# Mutating a nanobody against a WXG100 protein

The target is a WXG100 family protein, one of the small helical proteins associated with type VII secretion. The modelled site lay along its helices, on a face mixing charged, polar and hydrophobic side chains.

Target sequence: MAGAGFEVDPAVLKDQGGVFTDLGADFKSATEQLKTSLEAAESDWGEDVIGTFADIYEPVRDGMLDSMEHLASELDKIGNNLAVMGAQYELTEDDQAQSIVAYGAQRPGITY

Starting nanobody (VHH): EVQLVESGGGQVETGGSLRLSCQASGSISSFHAMAWFRQRPGKEREFVATITILGGTTTYGSSVKGRFTISRDNAKSTVYLQMNSLKPEDTAVYYCYAQKGSSSSWGQGTQVTVSS

Backbone model:
Amino acid sequence: MAGAGFEVDPAVLKDQGGVFTDLGADFKSATEQLKTSLEAAESDWGEDVIGTFADIYEPVRDGMLDSMEHLASELDKIGNNLAVMGAQYELTEDDQAQSIVAYGAQRPGITY
Amino acid sequence: EVQLVESGGGQVETGGSLRLSCQASGSISSFHAMAWFRQRPGKEREFVATITILGGTTTYGSSVKGRFTISRDNAKSTVYLQMNSLKPEDTAVYYCYAQKGSSSSWGQGTQVTVSS
Repeated sequence: MAGAGFEVDPAVLKDQGGVFTDLGADFKSATEQLKTSLEAAESDWGEDVIGTFADIYEPVRDGMLDSMEHLASELDKIGNNLAVMGAQYELTEDDQAQSIVAYGAQRPGITY
Repeated sequence: EVQLVESGGGQVETGGSLRLSCQASGSISSFHAMAWFRQRPGKEREFVATITILGGTTTYGSSVKGRFTISRDNAKSTVYLQMNSLKPEDTAVYYCYAQKGSSSSWGQGTQVTVSS
């Protein structure tokens, strides 16, 4: 029923679940690429030049990469939860429709 | 169109274990998630477990948490449900479900019967 407050469309929930799951996967891939690029760039640094800088840099680098990994995981979780919610709402609507049909007469051309 | 075929159902005693399989006719890497639902006698179909295909994130219904484990093998285009510590109330037809965007597909179901 449109206009009954916050009606949930199961198709929208499932679609948005897919969007978040895709974002999670993309962000994880980007994090892995960044890690590889940083390792390559850091291998070009001379040991004598970067010692003291490394003490400051490495904790920041590690913290950033950890935060990116966590975000990728959270996006995947959000996507999964939305997809499950959409599937559950869809089943509830189907049960209500089946109850209405069972309450009324079965008609030719109605297929489940 | 991707078809889903469940297998591994059967009869088992209380406390036993079963492993259900759901094989897709094509690659499952195109799906966002796959899941198991079940319909117990006289009840509506209910959620059991889900897994995101690329990320591997799992979610379980409260009645099966700690006893059931969902997993996937993308190379074999298969999703599994390992069911341990089975109870008579787990008796149901178990359905495989796959989701991509707003589209979804259902398998035909496999019967699991847990005897006391």

All structures and changes in binding here were computed, and none was checked by experiment. Numbering runs sequentially along each chain and follows no antibody scheme. Each mutant was made from the running best, initially the starting nanobody, which could not be placed reliably on the target.

## CDR2 and the neighbouring loops

G56D, in CDR2, came back as a large predicted gain and became the running best. The nanobody now had a defined pose, with Asp56 hydrogen bonding to target Ser73. A side chain where glycine had none may have helped anchor the loop, despite the like charge of target Asp76 nearby.

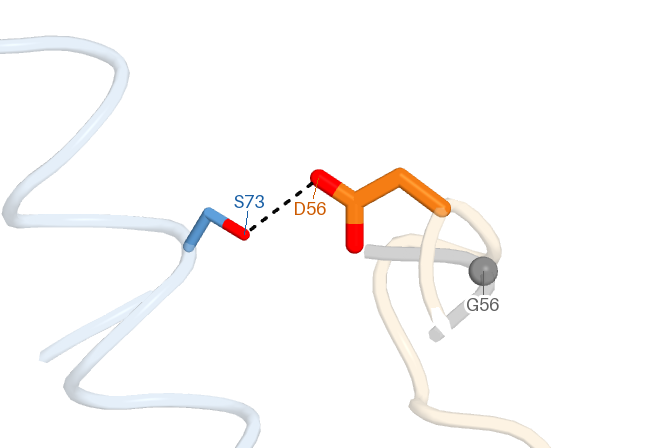
G56D beside target Ser73, with the old binder laid onto the new pose (old side chain gray, new one orange, target residues blue). Only one of the repeated predictions is pictured each time, with dashes for its possible hydrogen bonds; the description keeps to bonds found in a majority of the models.

Once F31T+T57K was introduced, the nanobody became a far weaker binder in the prediction. Phe31 in CDR1 had only grazed target Thr21, while Thr57 in CDR2 had rested against target Lys77. The mutant had no reliable pose. Repulsion between the two lysines is plausible, but neither mutation was tested alone.

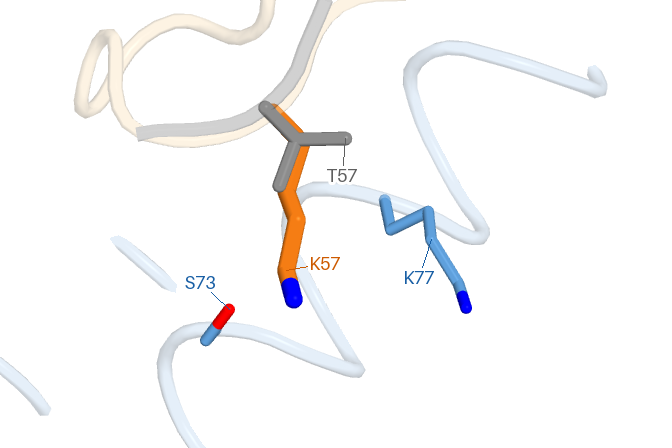
T57K with target Ser73 and Lys77.

The T50N form was predicted to perform worse than the running best. Thr50 in CDR2 had hydrogen bonded to target Asn80 and packed against both Asn80 and Val84. Asn50 kept only the Val84 contact, and binder Thr52 came off target Asp76. A short hydroxyl side chain probably suited Asn80 better than the amide did.

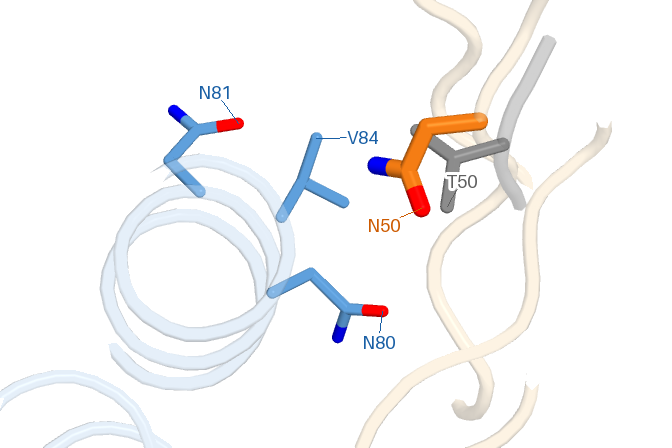
T50N with target Asn80, Asn81 and Val84.

For D56S+S102Y, the computed verdict was a large loss. Asp56 had supplied the bond to target Ser73, whereas Ser102 in CDR3 had hardly reached target Asp15. The mutant could not be placed with confidence, so losing the aspartate, adding a bulky ring, or both could have been responsible.

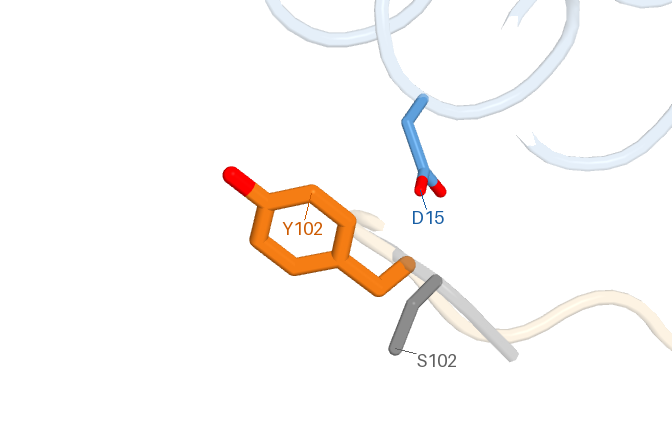
S102Y beside target Asp15.

## CDR3 and the tip of CDR2

With T57D+Q99L, modelled binding became neither tighter nor weaker, and the pair was not kept. Asp57 still lay against target Lys77 and added a hydrogen bond to Ser73. In CDR3, Leu99 gave up glutamine's bond to the backbone of target Lys14, but still packed against that residue and also reached Ala83.

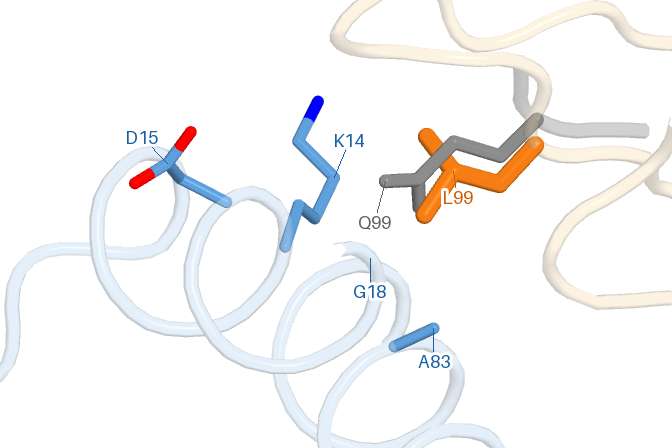
Q99L with target Lys14, Asp15, Gly18 and Ala83.

The L54I+S104Q form performed far worse than the running best in the prediction. Leu54 in CDR2 had leaned on target Lys28 and Asp76, bonding to the latter through its backbone, and Ser104 in CDR3 had hydrogen bonded to target Lys14. No trustworthy pose remained to show which change mattered.

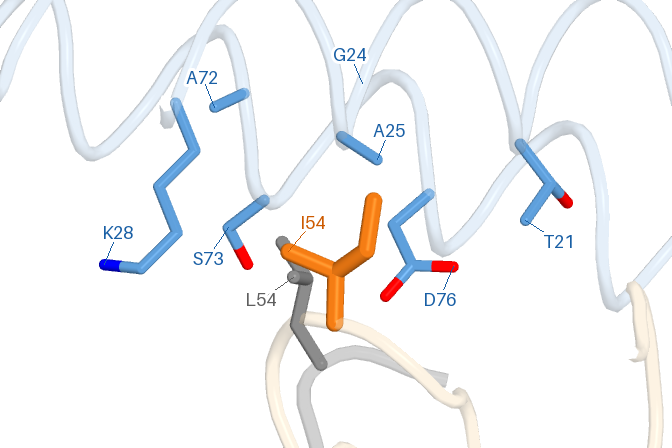
L54I laid onto the earlier design's pose, with target Gly24, Ala25, Lys28 and Asp76.

L54I+S104F came out as a predicted loss. Ile54 kept leucine's contacts and added target Gly24 and Ala25, while Phe104 lay against target Lys14 without the hydrogen bond. Losing that bond may have outweighed the extra packing, although the branched isoleucine could have carried its own cost.

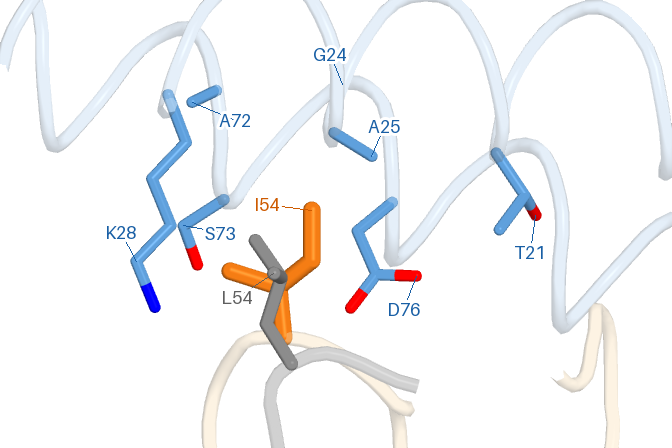
L54I among target Gly24, Ala25, Lys28 and Asp76.

Once S104N was introduced alone, the nanobody was expected to bind more weakly. Asn104 hydrogen bonded to target Glu90 instead of Lys14. Every mutant replacing Ser104 fared worse, which suggests that its small hydroxyl was well placed for the lysine.

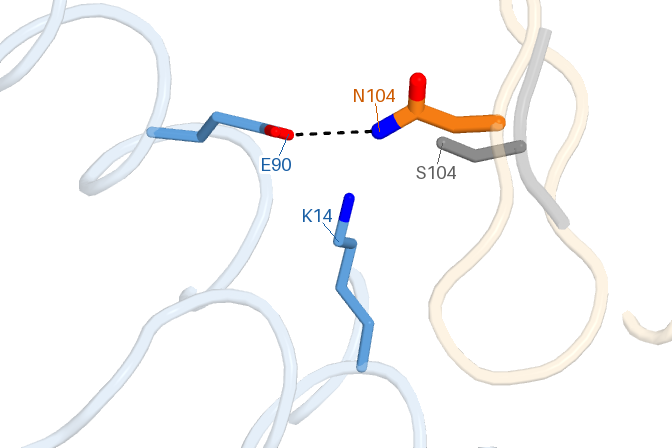
S104N with target Lys14 and Glu90.

The Q99L+S102G form was predicted to outperform the running best, and replaced it. Leu99 again traded the backbone bond to target Lys14 for contact with Ala83, keeping its packing against the lysine. Gly102 only brushed target Lys14 and Asp15. Leucine plausibly suited the alanine methyl and the lysine's hydrocarbon stem, and glycine may have eased the loop's turn. Since Q99L had been neutral alongside T57D, the credit stays with the pair.

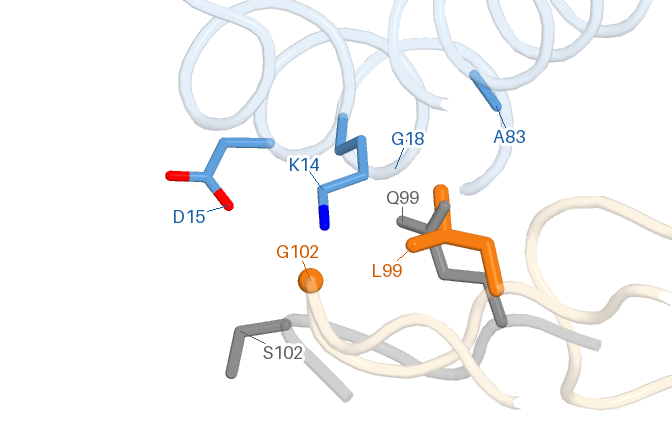
Q99L+S102G with target Lys14, Asp15, Gly18 and Ala83.

## CDR1 and CDR2 across the helices

For T50S+L54G, the predicted verdict was a loss. Ser50 kept the hydrogen bond to target Asn80 but lost Val84, and Gly54 made no lasting contact where leucine had met target Lys28 and Asp76. The pose shifted: binder Phe37 reached target Ala87 and binder Thr57 bonded to target Asp76, while binder Glu44 and Thr52 left target Asp95 and Lys77, respectively.

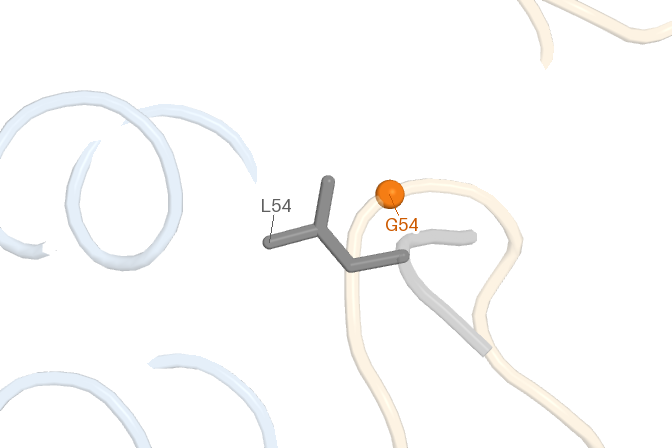
L54G, with the old binder laid onto the new pose.

With A33V+T50S, the nanobody became a tighter binder in the model, and both mutations were carried forward. Ala33 in CDR1 had scarcely reached target Asn80 and Ala83, whereas the larger Val33 packed against Ala83. Ser50 held its bond to target Asn80.

The pose shifted here too, with the same changes at binder Phe37, Glu44 and Thr52. Binder Leu54 gained target Asp22, the Asp56 backbone bonded to target Asp76, and binder His32 left target Thr21. T50S appeared in both this mutant and the previous one, so the difference probably came from adding valine, keeping Leu54, or both.

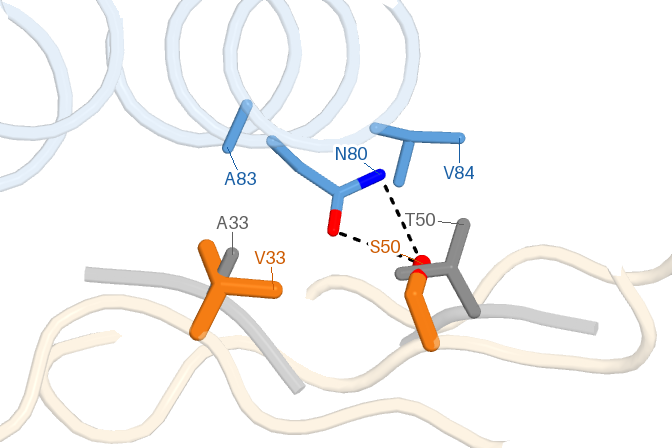
A33V+T50S with target Asn80, Ala83 and Val84.

The L54I+G55D form fared far worse than the running best in the computation. Leu54 had rested on target Asp22 and Ala25, but Ile54 merely skimmed Ser73 and Asp76. Asp55 formed a salt bridge with target Lys77, where glycine had only grazed Asp76. The nanobody shifted and picked up contacts elsewhere, but lost the backbone bonds from its Asp56 and Thr57 to target Asp76, along with the Phe37 contact to target Ala87. The salt bridge apparently could not pay for that rearrangement.

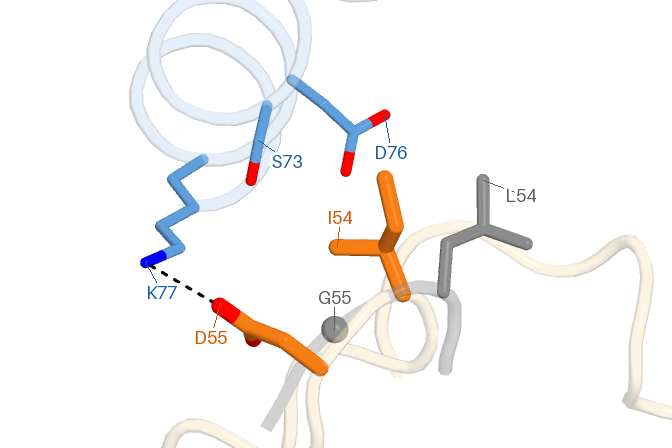
L54I+G55D with target Ser73, Asp76 and Lys77, the old binder laid onto the new pose.

F31L+L54G was computed to be neutral and was not kept. Neither residue at binder position 31 held a steady contact. Gly54 gave up leucine's packing and only brushed target Ala25, while binder Thr57 gained a bond to the backbone of target Lys77. In this pose, Leu54 seemed dispensable, or its loss was compensated.

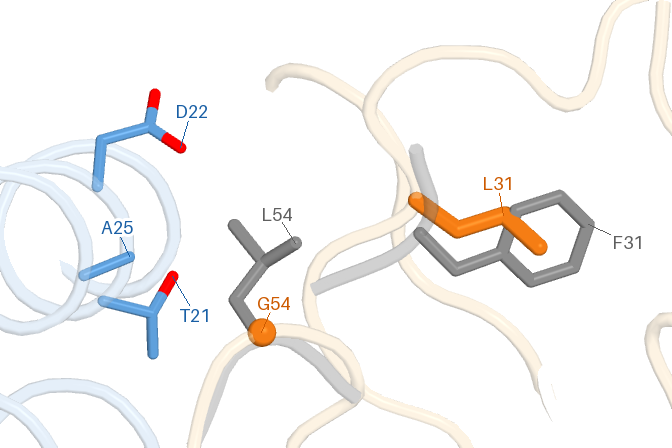
F31L+L54G with target Thr21, Asp22 and Ala25.

Once H32Y was introduced in CDR1, predicted binding weakened. His32 had sat against target Gly18 and hydrogen bonded to Asp22. Tyrosine touched both but made no such bond, and binder Leu54 and Thr59 lost their contacts with target Asp22 and Asn80, respectively. The smaller histidine ring probably placed its donor better for the carboxylate.

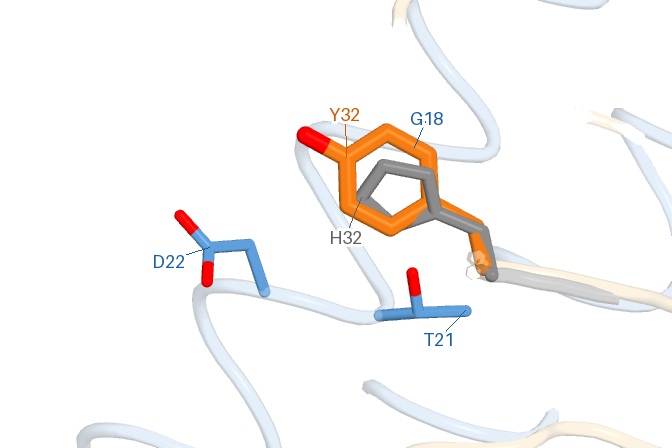
H32Y with target Gly18, Thr21 and Asp22.

## Around target Asp76 and Asn80

The T57L+T59Y form was predicted to be on a par with the running best, which stayed unchanged. Leu57 lost threonine's hydrogen bonds to target Asp76 and packed against Ser73 and Asp76. Tyr59, also in CDR2, exchanged a bond to target Asn80 for bonds to Asp76 and the Lys77 backbone, and lay across Lys77 and Asn80. These gains may have offset the losses, which included binder Phe37 leaving target Leu91.

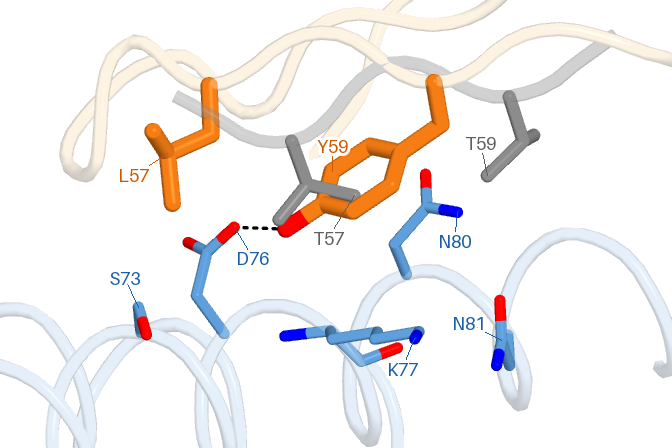
T57L+T59Y with target Ser73, Asp76, Lys77 and Asn80.

T52Q+G102Q came back as a large predicted loss. Thr52 in CDR2 had hydrogen bonded to target Asp76 and nestled against Asp76 and Asn80, while Gly102 had made only glancing contact with target Lys14 and Asp15. With no dependable pose, either longer side chain could have been at fault.

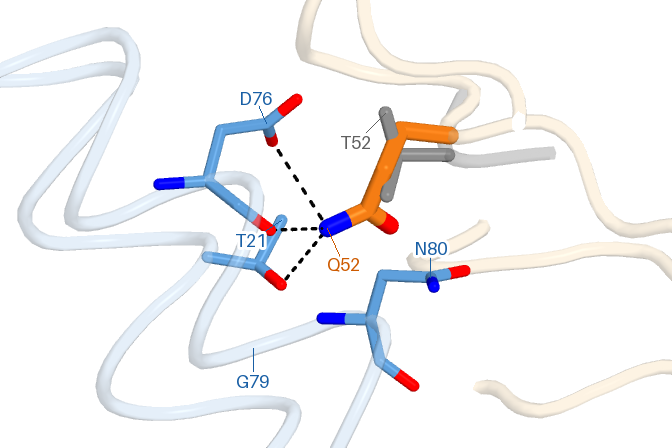
T52Q with target Thr21, Asp76, Gly79 and Asn80.

With T52K alone, the nanobody became a far weaker binder in the model. The threonine's contacts with target Asp76 and Asn80 gave way to an uncertain pose. Lysine might seem a natural partner for aspartate, but this position probably needed a compact hydrogen bonder more than an opposite charge, which also fits the glutamine result.

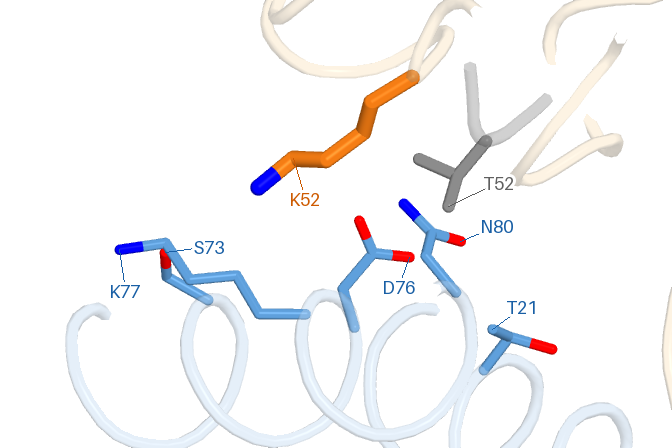
T52K with target Ser73, Asp76, Lys77 and Asn80.

## The interface as a whole

The overall best was A33V+T50S+G56D+Q99L+S102G, predicted to bind far better than the start, with a moderately confident interface.

Final sequence: EVQLVESGGGQVETGGSLRLSCQASGSISSFHVMAWFRQRPGKEREFVASITILGDTTTYGSSVKGRFTISRDNAKSTVYLQMNSLKPEDTAVYYCYALKGGSSSWGQGTQVTVSS

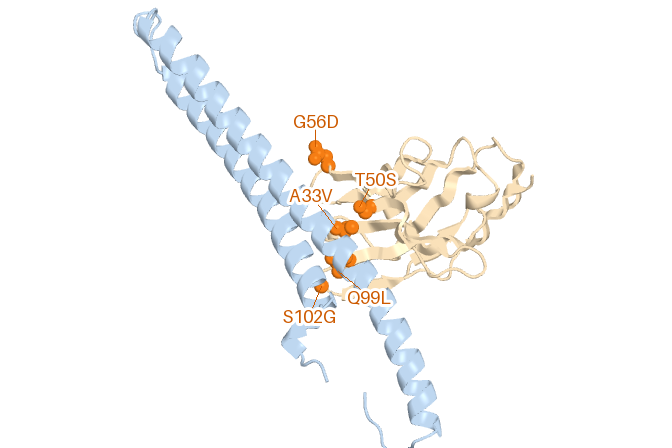
The whole final complex, target pale blue and binder pale orange, with side chains that differ from the start as orange spheres.

The predictions favored short polar side chains in CDR2 facing target Asp76 and Asn80. Binder Ser50 and Thr59 bonded to the asparagine, while Thr52, Thr57 and the Asp56 backbone bonded to the aspartate. They also favored a histidine at binder position 32 for target Asp22, and a small hydroxyl at 104 for target Lys14 and Glu90.

Beside this polar network, the favored design covered target Ala83 with aliphatic side chains at 33 and 99. Binder Phe37, Arg45, Phe47, Tyr97 and Trp106 covered the patch formed by target Val84, Ala87, Gln88 and Leu91, although none was mutated to test its importance.

The predictions argued against long side chains at binder position 52, an amide at 50, tyrosine at 32 and replacing Ser104. Larger residues at 102, lysine at 57, isoleucine at 54 and aspartate at 55 were suspect too, but were seen only in double mutants. Overall, they favored modest additions of hydrophobic packing that left the hydrogen bonds to target Asp76 and Asn80 in place.